Q: The target is a Fusobacterium M42 family metallopeptidase: MDSIDLIKKLSDVEGISGFEDNVLEVIKDEMKNFYNIEKDSMNNLYINNILPEERKKPVIMLEAHSDEVGFMIQSIEGNGLLKFIPIGGWSSQQVQAHKVKIQNSEGKYINGIISSVPPHFLKNDGKTEIKDMFIDIGAFSYEEVKEIYKIEIGAPVIPNVVCEYNEISKLFLGKAFDDRIGCAIITEVMKDIKNENLNVDVVGVISSQEEVGLRGAIVSSQKALPNVAIVLEGPPADDTFRNKYTSQGGIGKGVQIRHIDPTMIANPRLVKFIKDIAKKYNIKYQETVRESGGTNAGKIHLENLGIPTIVLGVPVRYAHSHHNFVSLNDYQETVKLVKALIKELNENIIKNF

The starting minibinder is: SYKKIKRELKIAFRKAKKASKSYDNLRNLSYELRRIAYLFMRANRALDESKGASKKDEKDLKKYAKEFRKLRKEYKKLRKEYKKALR

Modelled complex:
Amino acid sequence: MDSIDLIKKLSDVEGISGFEDNVLEVIKDEMKNFYNIEKDSMNNLYINNILPEERKKPVIMLEAHSDEVGFMIQSIEGNGLLKFIPIGGWSSQQVQAHKVKIQNSEGKYINGIISSVPPHFLKNDGKTEIKDMFIDIGAFSYEEVKEIYKIEIGAPVIPNVVCEYNEISKLFLGKAFDDRIGCAIITEVMKDIKNENLNVDVVGVISSQEEVGLRGAIVSSQKALPNVAIVLEGPPADDTFRNKYTSQGGIGKGVQIRHIDPTMIANPRLVKFIKDIAKKYNIKYQETVRESGGTNAGKIHLENLGIPTIVLGVPVRYAHSHHNFVSLNDYQETVKLVKALIKELNENIIKNF
Amino acid sequence: SYKKIKRELKIAFRKAKKASKSYDNLRNLSYELRRIAYLFMRANRALDESKGASKKDEKDLKKYAKEFRKLRKEYKKLRKEYKKALR
């Protein structure tokens, strides 16, 4: 599968936190002829995991999360409207009037829309909260929802968005590039390095439930126990509302290298090494110093008395909304950098971080 | 050499077993488990580099690997107990 088709498929596949199974099947299908694949009960996926007692080389972990933000059905009203809660971080101002799909008890998806109030009836009410909204599937009763559509309390709800690629701009317009773009990078890199002579071994880890508190990575980092971790992310871009001197992430500026977020300060020696390699290979990059938002790196770097960890990102416009933009060029620069890092890393370099 | 690495493994396992007696020694247990993992990497490399590696040496290392997996299970167990004790 080429990069464009892979990114589109991973964007389109459904998988909110706790329901990532279909995302993992896409990745397993791409990887099964290349590596041994393992899955744990937390729904984490391990590509080429090598037990610590069997290692002959230091191990680099490439990590991304499988889950997307979405919603869950909380209750069904007598008139057939559905109450729901957010899964992961959503701005309540950005969810109204958007198409969703709900997985019923038979595994089928039922189309719906998040409610809104027509402007004819608005009276300067200010902000509407999610608790005051409904999902409408066009049902007229509780019984119709339960018996005809077979939707139950606890049903997962996903943005109803199909990824499109624009050949002129080289941008994707779709959902869940946080963090399906990271999943795509791992899939492509792991295929590309399969037969390379390397001074390290590489494990790919697809962690679950990042959007609900970095839950999968607690388990996956403990199992993988890498010597170095590279967390691959779709971080939010701010290039539509900040100028070029203050922006922390923009489309078309290359790989985003993260110095800090509230959960981790990146190891300065690792950051320097990465920037040196990016320069050596003529890889375009941008840098961020973040005051908010964390990643699985926050859990990973604290494991095993400290693991040198970096976050490399492909900036996502409108992250944590139904529709996102990402750049194919930024994705390609990130794949190149990760491959270059893997080629250049060895035991002596790693122990000096 | 493999002989030297095996001696270091023996010492590290002895310390890890001592630390595994209670969650009060979790930091020490974590340190020894990390050191054991590093020593496995060196041991496996050393055996791989010696042409016609002894079947006894491979069997002995497999015994250490089994013990290591056991201690890692104990570590996970103690870590859960420690978290419960904090609540």

A: All structures and outcomes here come from comparing computed models, not from measurements.

Q: The binder's N44, on helix 2, hydrogen-bonds to the backbone of target E53 and R55 and rests against E54. Is N44W predicted to bind more strongly or more weakly than the start?

A: Much more weakly, with no reliable placement on the target. Tryptophan is probably too bulky to replace a small amide fitted against backbone.

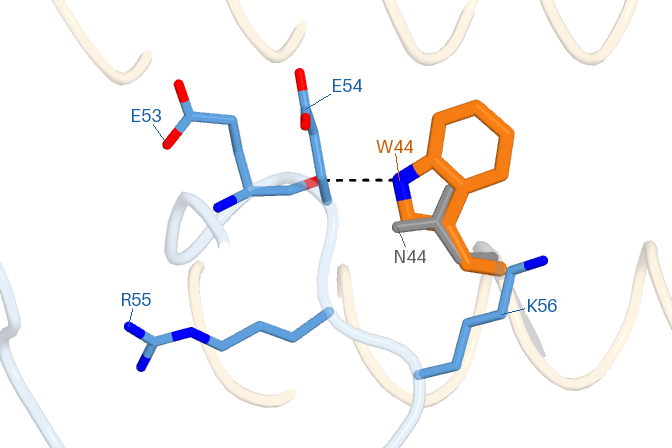
N44W beside target E53, E54, R55 and K56, with the old side chain gray, the new one orange and target residues blue. These views use one predicted model apiece and draw its polar contacts as dashes; the description keeps to bonds found in a majority of the models.

Q: On helix 3, binder R72 hydrogen-bonds to the backbone of target Q222 and lies against L225. How does R72S fare?

A: Far worse in the prediction, which settles on no convincing complex. Serine likely cannot reach either partner.

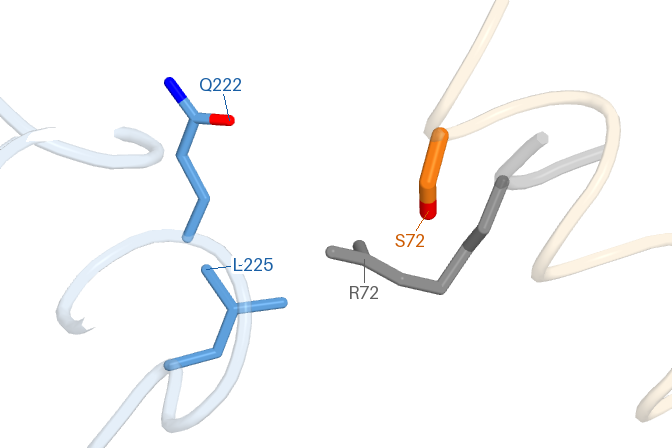
R72S with target Q222 and L225.

Q: Binder Y38, on helix 2, only grazes target E347. Should we expect Y38W to improve binding?

A: Yes, improvement is expected. Tryptophan contacts target N227, E347 and K351, its larger ring apparently covering surface that tyrosine leaves unused. This design becomes the reference.

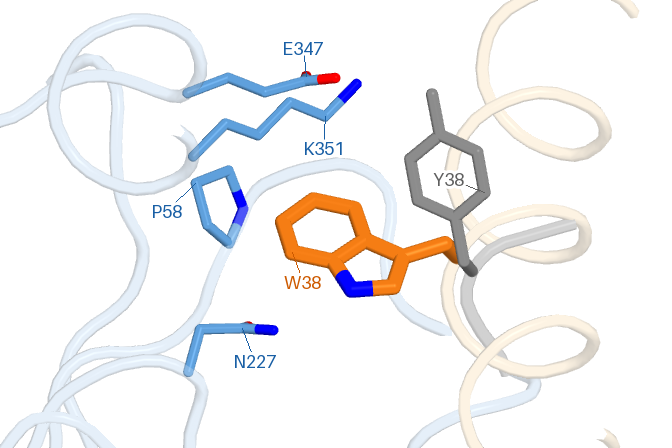
Y38W among target P58, N227, E347 and K351.

Q: Binder R79, on helix 3, forms a salt bridge with target E303. Does R79W enhance affinity, reduce it or leave it unchanged?

A: It sharply reduces predicted affinity. Tryptophan finds no stable contact, and binder R34 stops packing against target N304. The charge pair may secure this end of the interface.

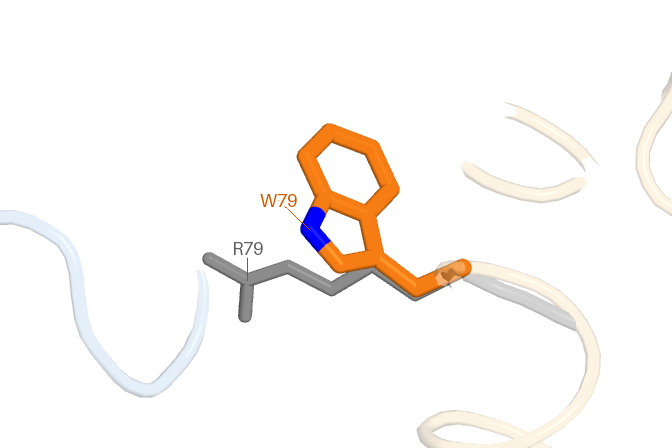
R79W, with the old binder overlaid on the new pose and no target residues drawn.

Q: On helix 2, binder M41 lies along target R55, K56, K57 and P58. Binder R45 touches K56, hydrogen-bonds to its backbone and pairs with target E347. Is M41S with R45D stronger or weaker than the reference?

A: Predicted to be much weaker, with no dependable pose. Serine offers little packing surface and aspartate could repel E347, but this design cannot separate the two effects.

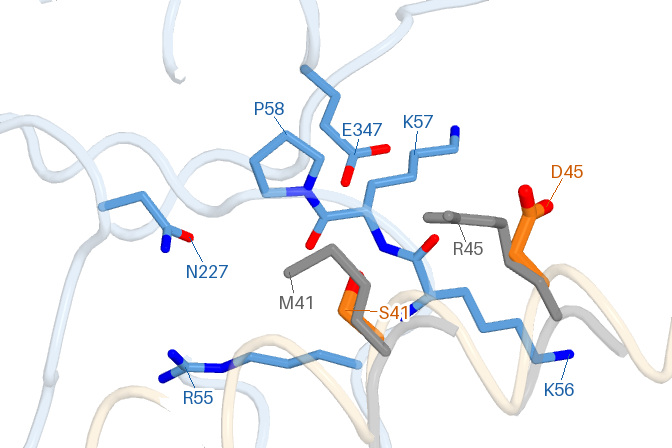
M41S and R45D near target R55, K56, K57, P58 and E347.

Q: How does M41E fare, changing only the methionine that lies along that target loop?

A: Far worse, with no clear binding mode predicted. Although the loop is basic, this position probably needs nonpolar contact with its side-chain stems, where a carboxylate would be costly to bury.

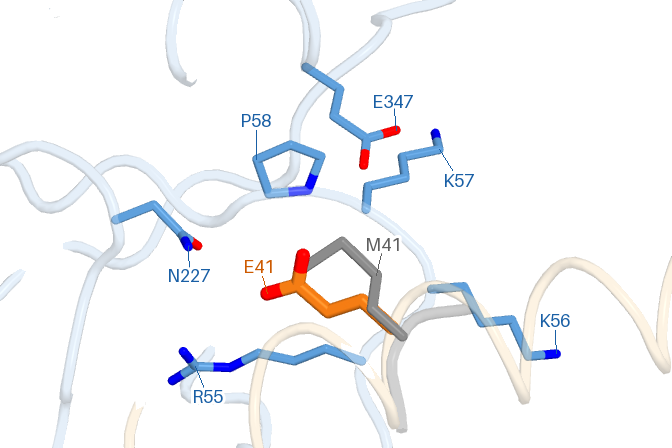
M41E beside target R55, K56, K57 and P58.

Q: Binder A37, on helix 2, just brushes target P52. Should A37V help when combined with R79W, which replaces the partner of target E303?

A: No, expect a steep decline. V37 packs against P52, but W79 again has no lasting contact. Binder R34, W38 and M41 gain contacts, while R34 loses packing on target N304, and binder F68 and R69 lose it on target E53. R79W is damaging alone, so valine's own effect remains unclear.

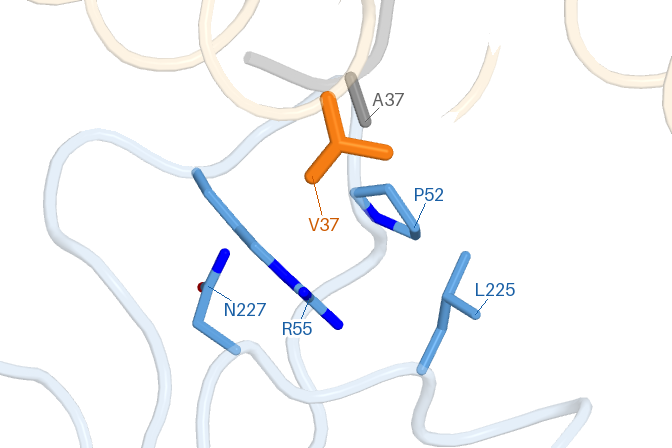
A37V with target P52, R55, L225 and N227.

Q: In the reference, binder R72 rests against target L225. How would you categorise R72A?

A: Strongly affinity-reducing in the model, with no trustworthy pose. As with serine, a short side chain seems unable to stand in for arginine's reach.

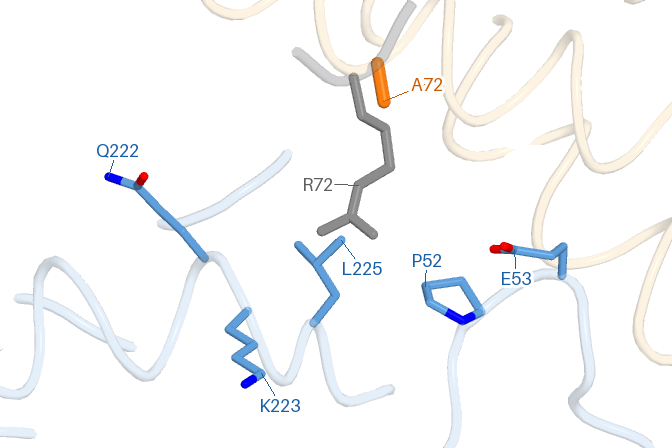
R72A near target P52, E53, Q222, K223 and L225.

Q: Binder N44 still hydrogen-bonds to the backbone of target E53 and R55. Does N44E make a stronger binder or a weaker one?

A: A much weaker one is predicted, and its placement is uncertain. Glutamate is longer, cannot donate hydrogen bonds from its side chain, and brings negative charge near target E53 and E54. Both replacements suggest that asparagine's compact amide matters.

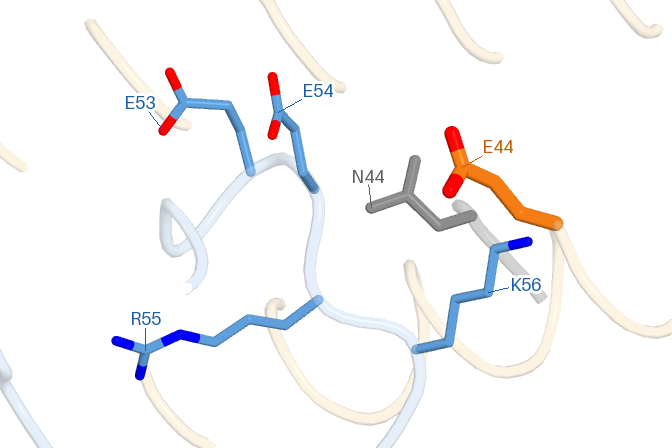
N44E with target E53, E54, R55 and K56.

Q: How does R45M fare, replacing the binder arginine that engages target K56 and E347?

A: Far worse, with no credible complex predicted. Methionine retains much of the length but can form neither the salt bridge nor the same backbone hydrogen bond, so the charged tip probably matters.

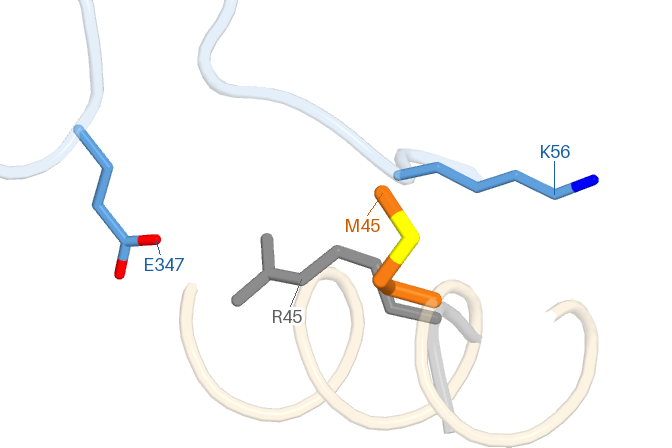
R45M beside target K56 and E347.

Q: Binder A65, on helix 3, touches target E53. Should we expect a gain from A65K?

A: Yes, a gain is expected. Lysine keeps that contact and also reaches target E54, packing against it and forming a salt bridge. A long, positive side chain plausibly suits this acidic pair. This becomes the reference.

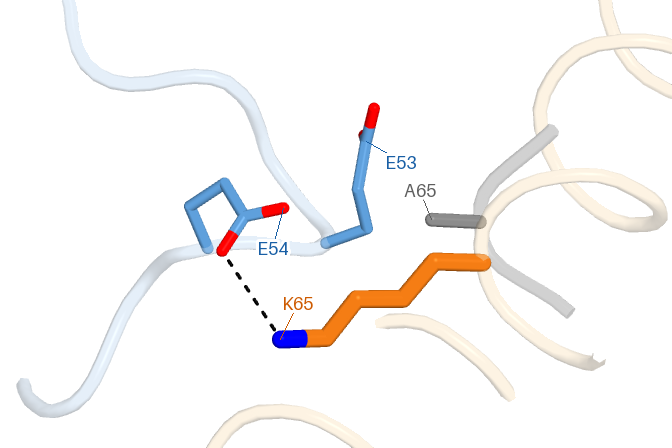
A65K with target E53 and E54.

Q: Binder F68, also on helix 3, sits against target P52 and E53. Is F68M enhancing, reducing or neutral?

A: It reduces predicted affinity. Methionine keeps E53 but loses P52. New contacts elsewhere, from binder Y31, R72 and R79 to target L305, E53 and Q222 respectively, do not compensate. A flat ring likely fits the proline better.

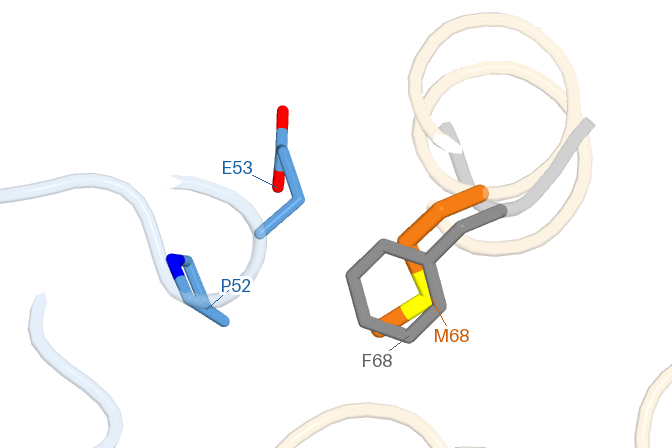
F68M with target P52 and E53.

Q: On helix 2, binder R34 hydrogen-bonds to the backbone of target N304 and packs against N304 and L305. Is R34A stronger or weaker?

A: Much weaker, by prediction. Alanine hardly reaches either residue, although binder Y31 gains contact with L305. Losing both the hydrogen bond and arginine's long stem probably loosens the hold on this loop.

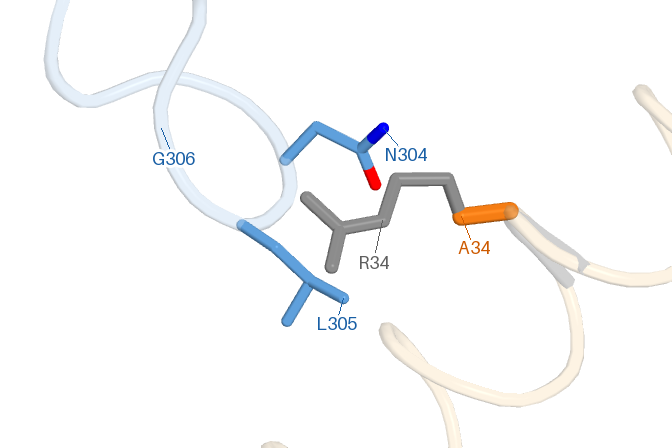
R34A beside target N304, L305 and G306.

Q: How does F68K fare, replacing the binder ring that meets target P52 and E53?

A: Far worse, and the prediction finds no secure pose. Lysine might seem to suit E53, but like methionine it lacks the aromatic face that this spot apparently favors.

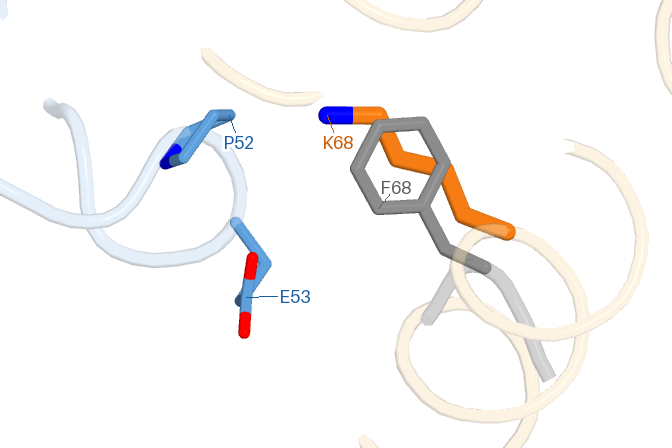
F68K with target P52 and E53.

Q: On helix 2, binder S30 touches target L305, and binder M41 lies along target R55 through P58. Should S30A with M41I improve binding?

A: Yes, improvement is expected, and both are kept. A30 still touches L305, and I41 retains R55, K56 and K57 but not P58. Binder W38 gains target I350, while binder R45 loses its packing on K56. Alanine favors helices and isoleucine keeps position 41 nonpolar, but the contacts do not clearly explain the gain, and neither mutation can be credited alone.

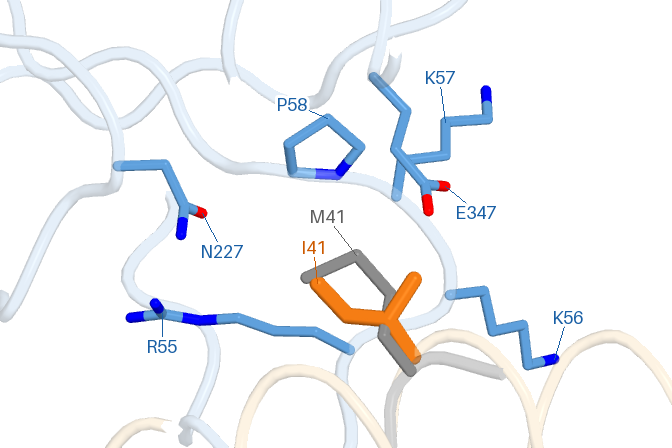
M41I beside target R55, K56, K57 and P58.

Q: Which design is best overall?

A: The one carrying S30A, Y38W, M41I and A65K, which has a confidently modelled interface and is predicted to bind far better than the start: SYKKIKRELKIAFRKAKKASKSYDNLRNLAYELRRIAWLFIRANRALDESKGASKKDEKDLKKYKKEFRKLRKEYKKLRKEYKKALR

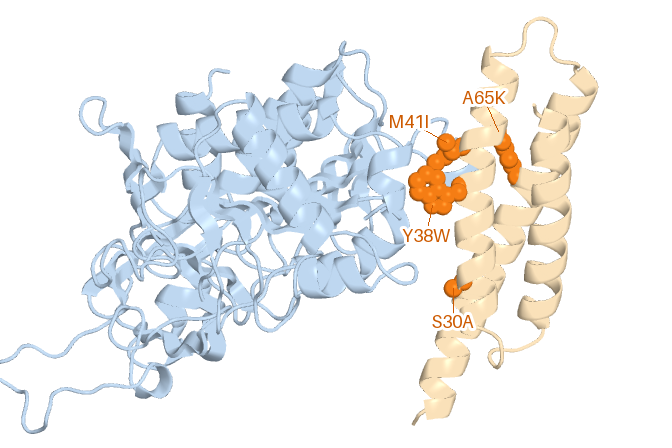
The final complex, with the target pale blue, the binder pale orange and the changed side chains as orange spheres.

Q: What does this target want from a binder?

A: The predictions favor a close hold on target P52 through P58. On the binder, that means an aromatic ring at 68, a nonpolar side chain at 41, asparagine at 44 for backbone hydrogen bonds, and lysine at 65 to meet target E54.

Around that core, they favor tryptophan at binder position 38, covering target N227, E347, I350 and K351, and arginines at 34, 45 and 79, engaging target N304, E347 and E303 respectively. Binder R72 also seems worth keeping, although it has no steady contact in the final model.

They argue against shortening R34 or R72, removing the positive charge at 45 or 79, placing glutamate at 41 or 44, crowding 44 with a large ring, or trading F68 for a flexible chain.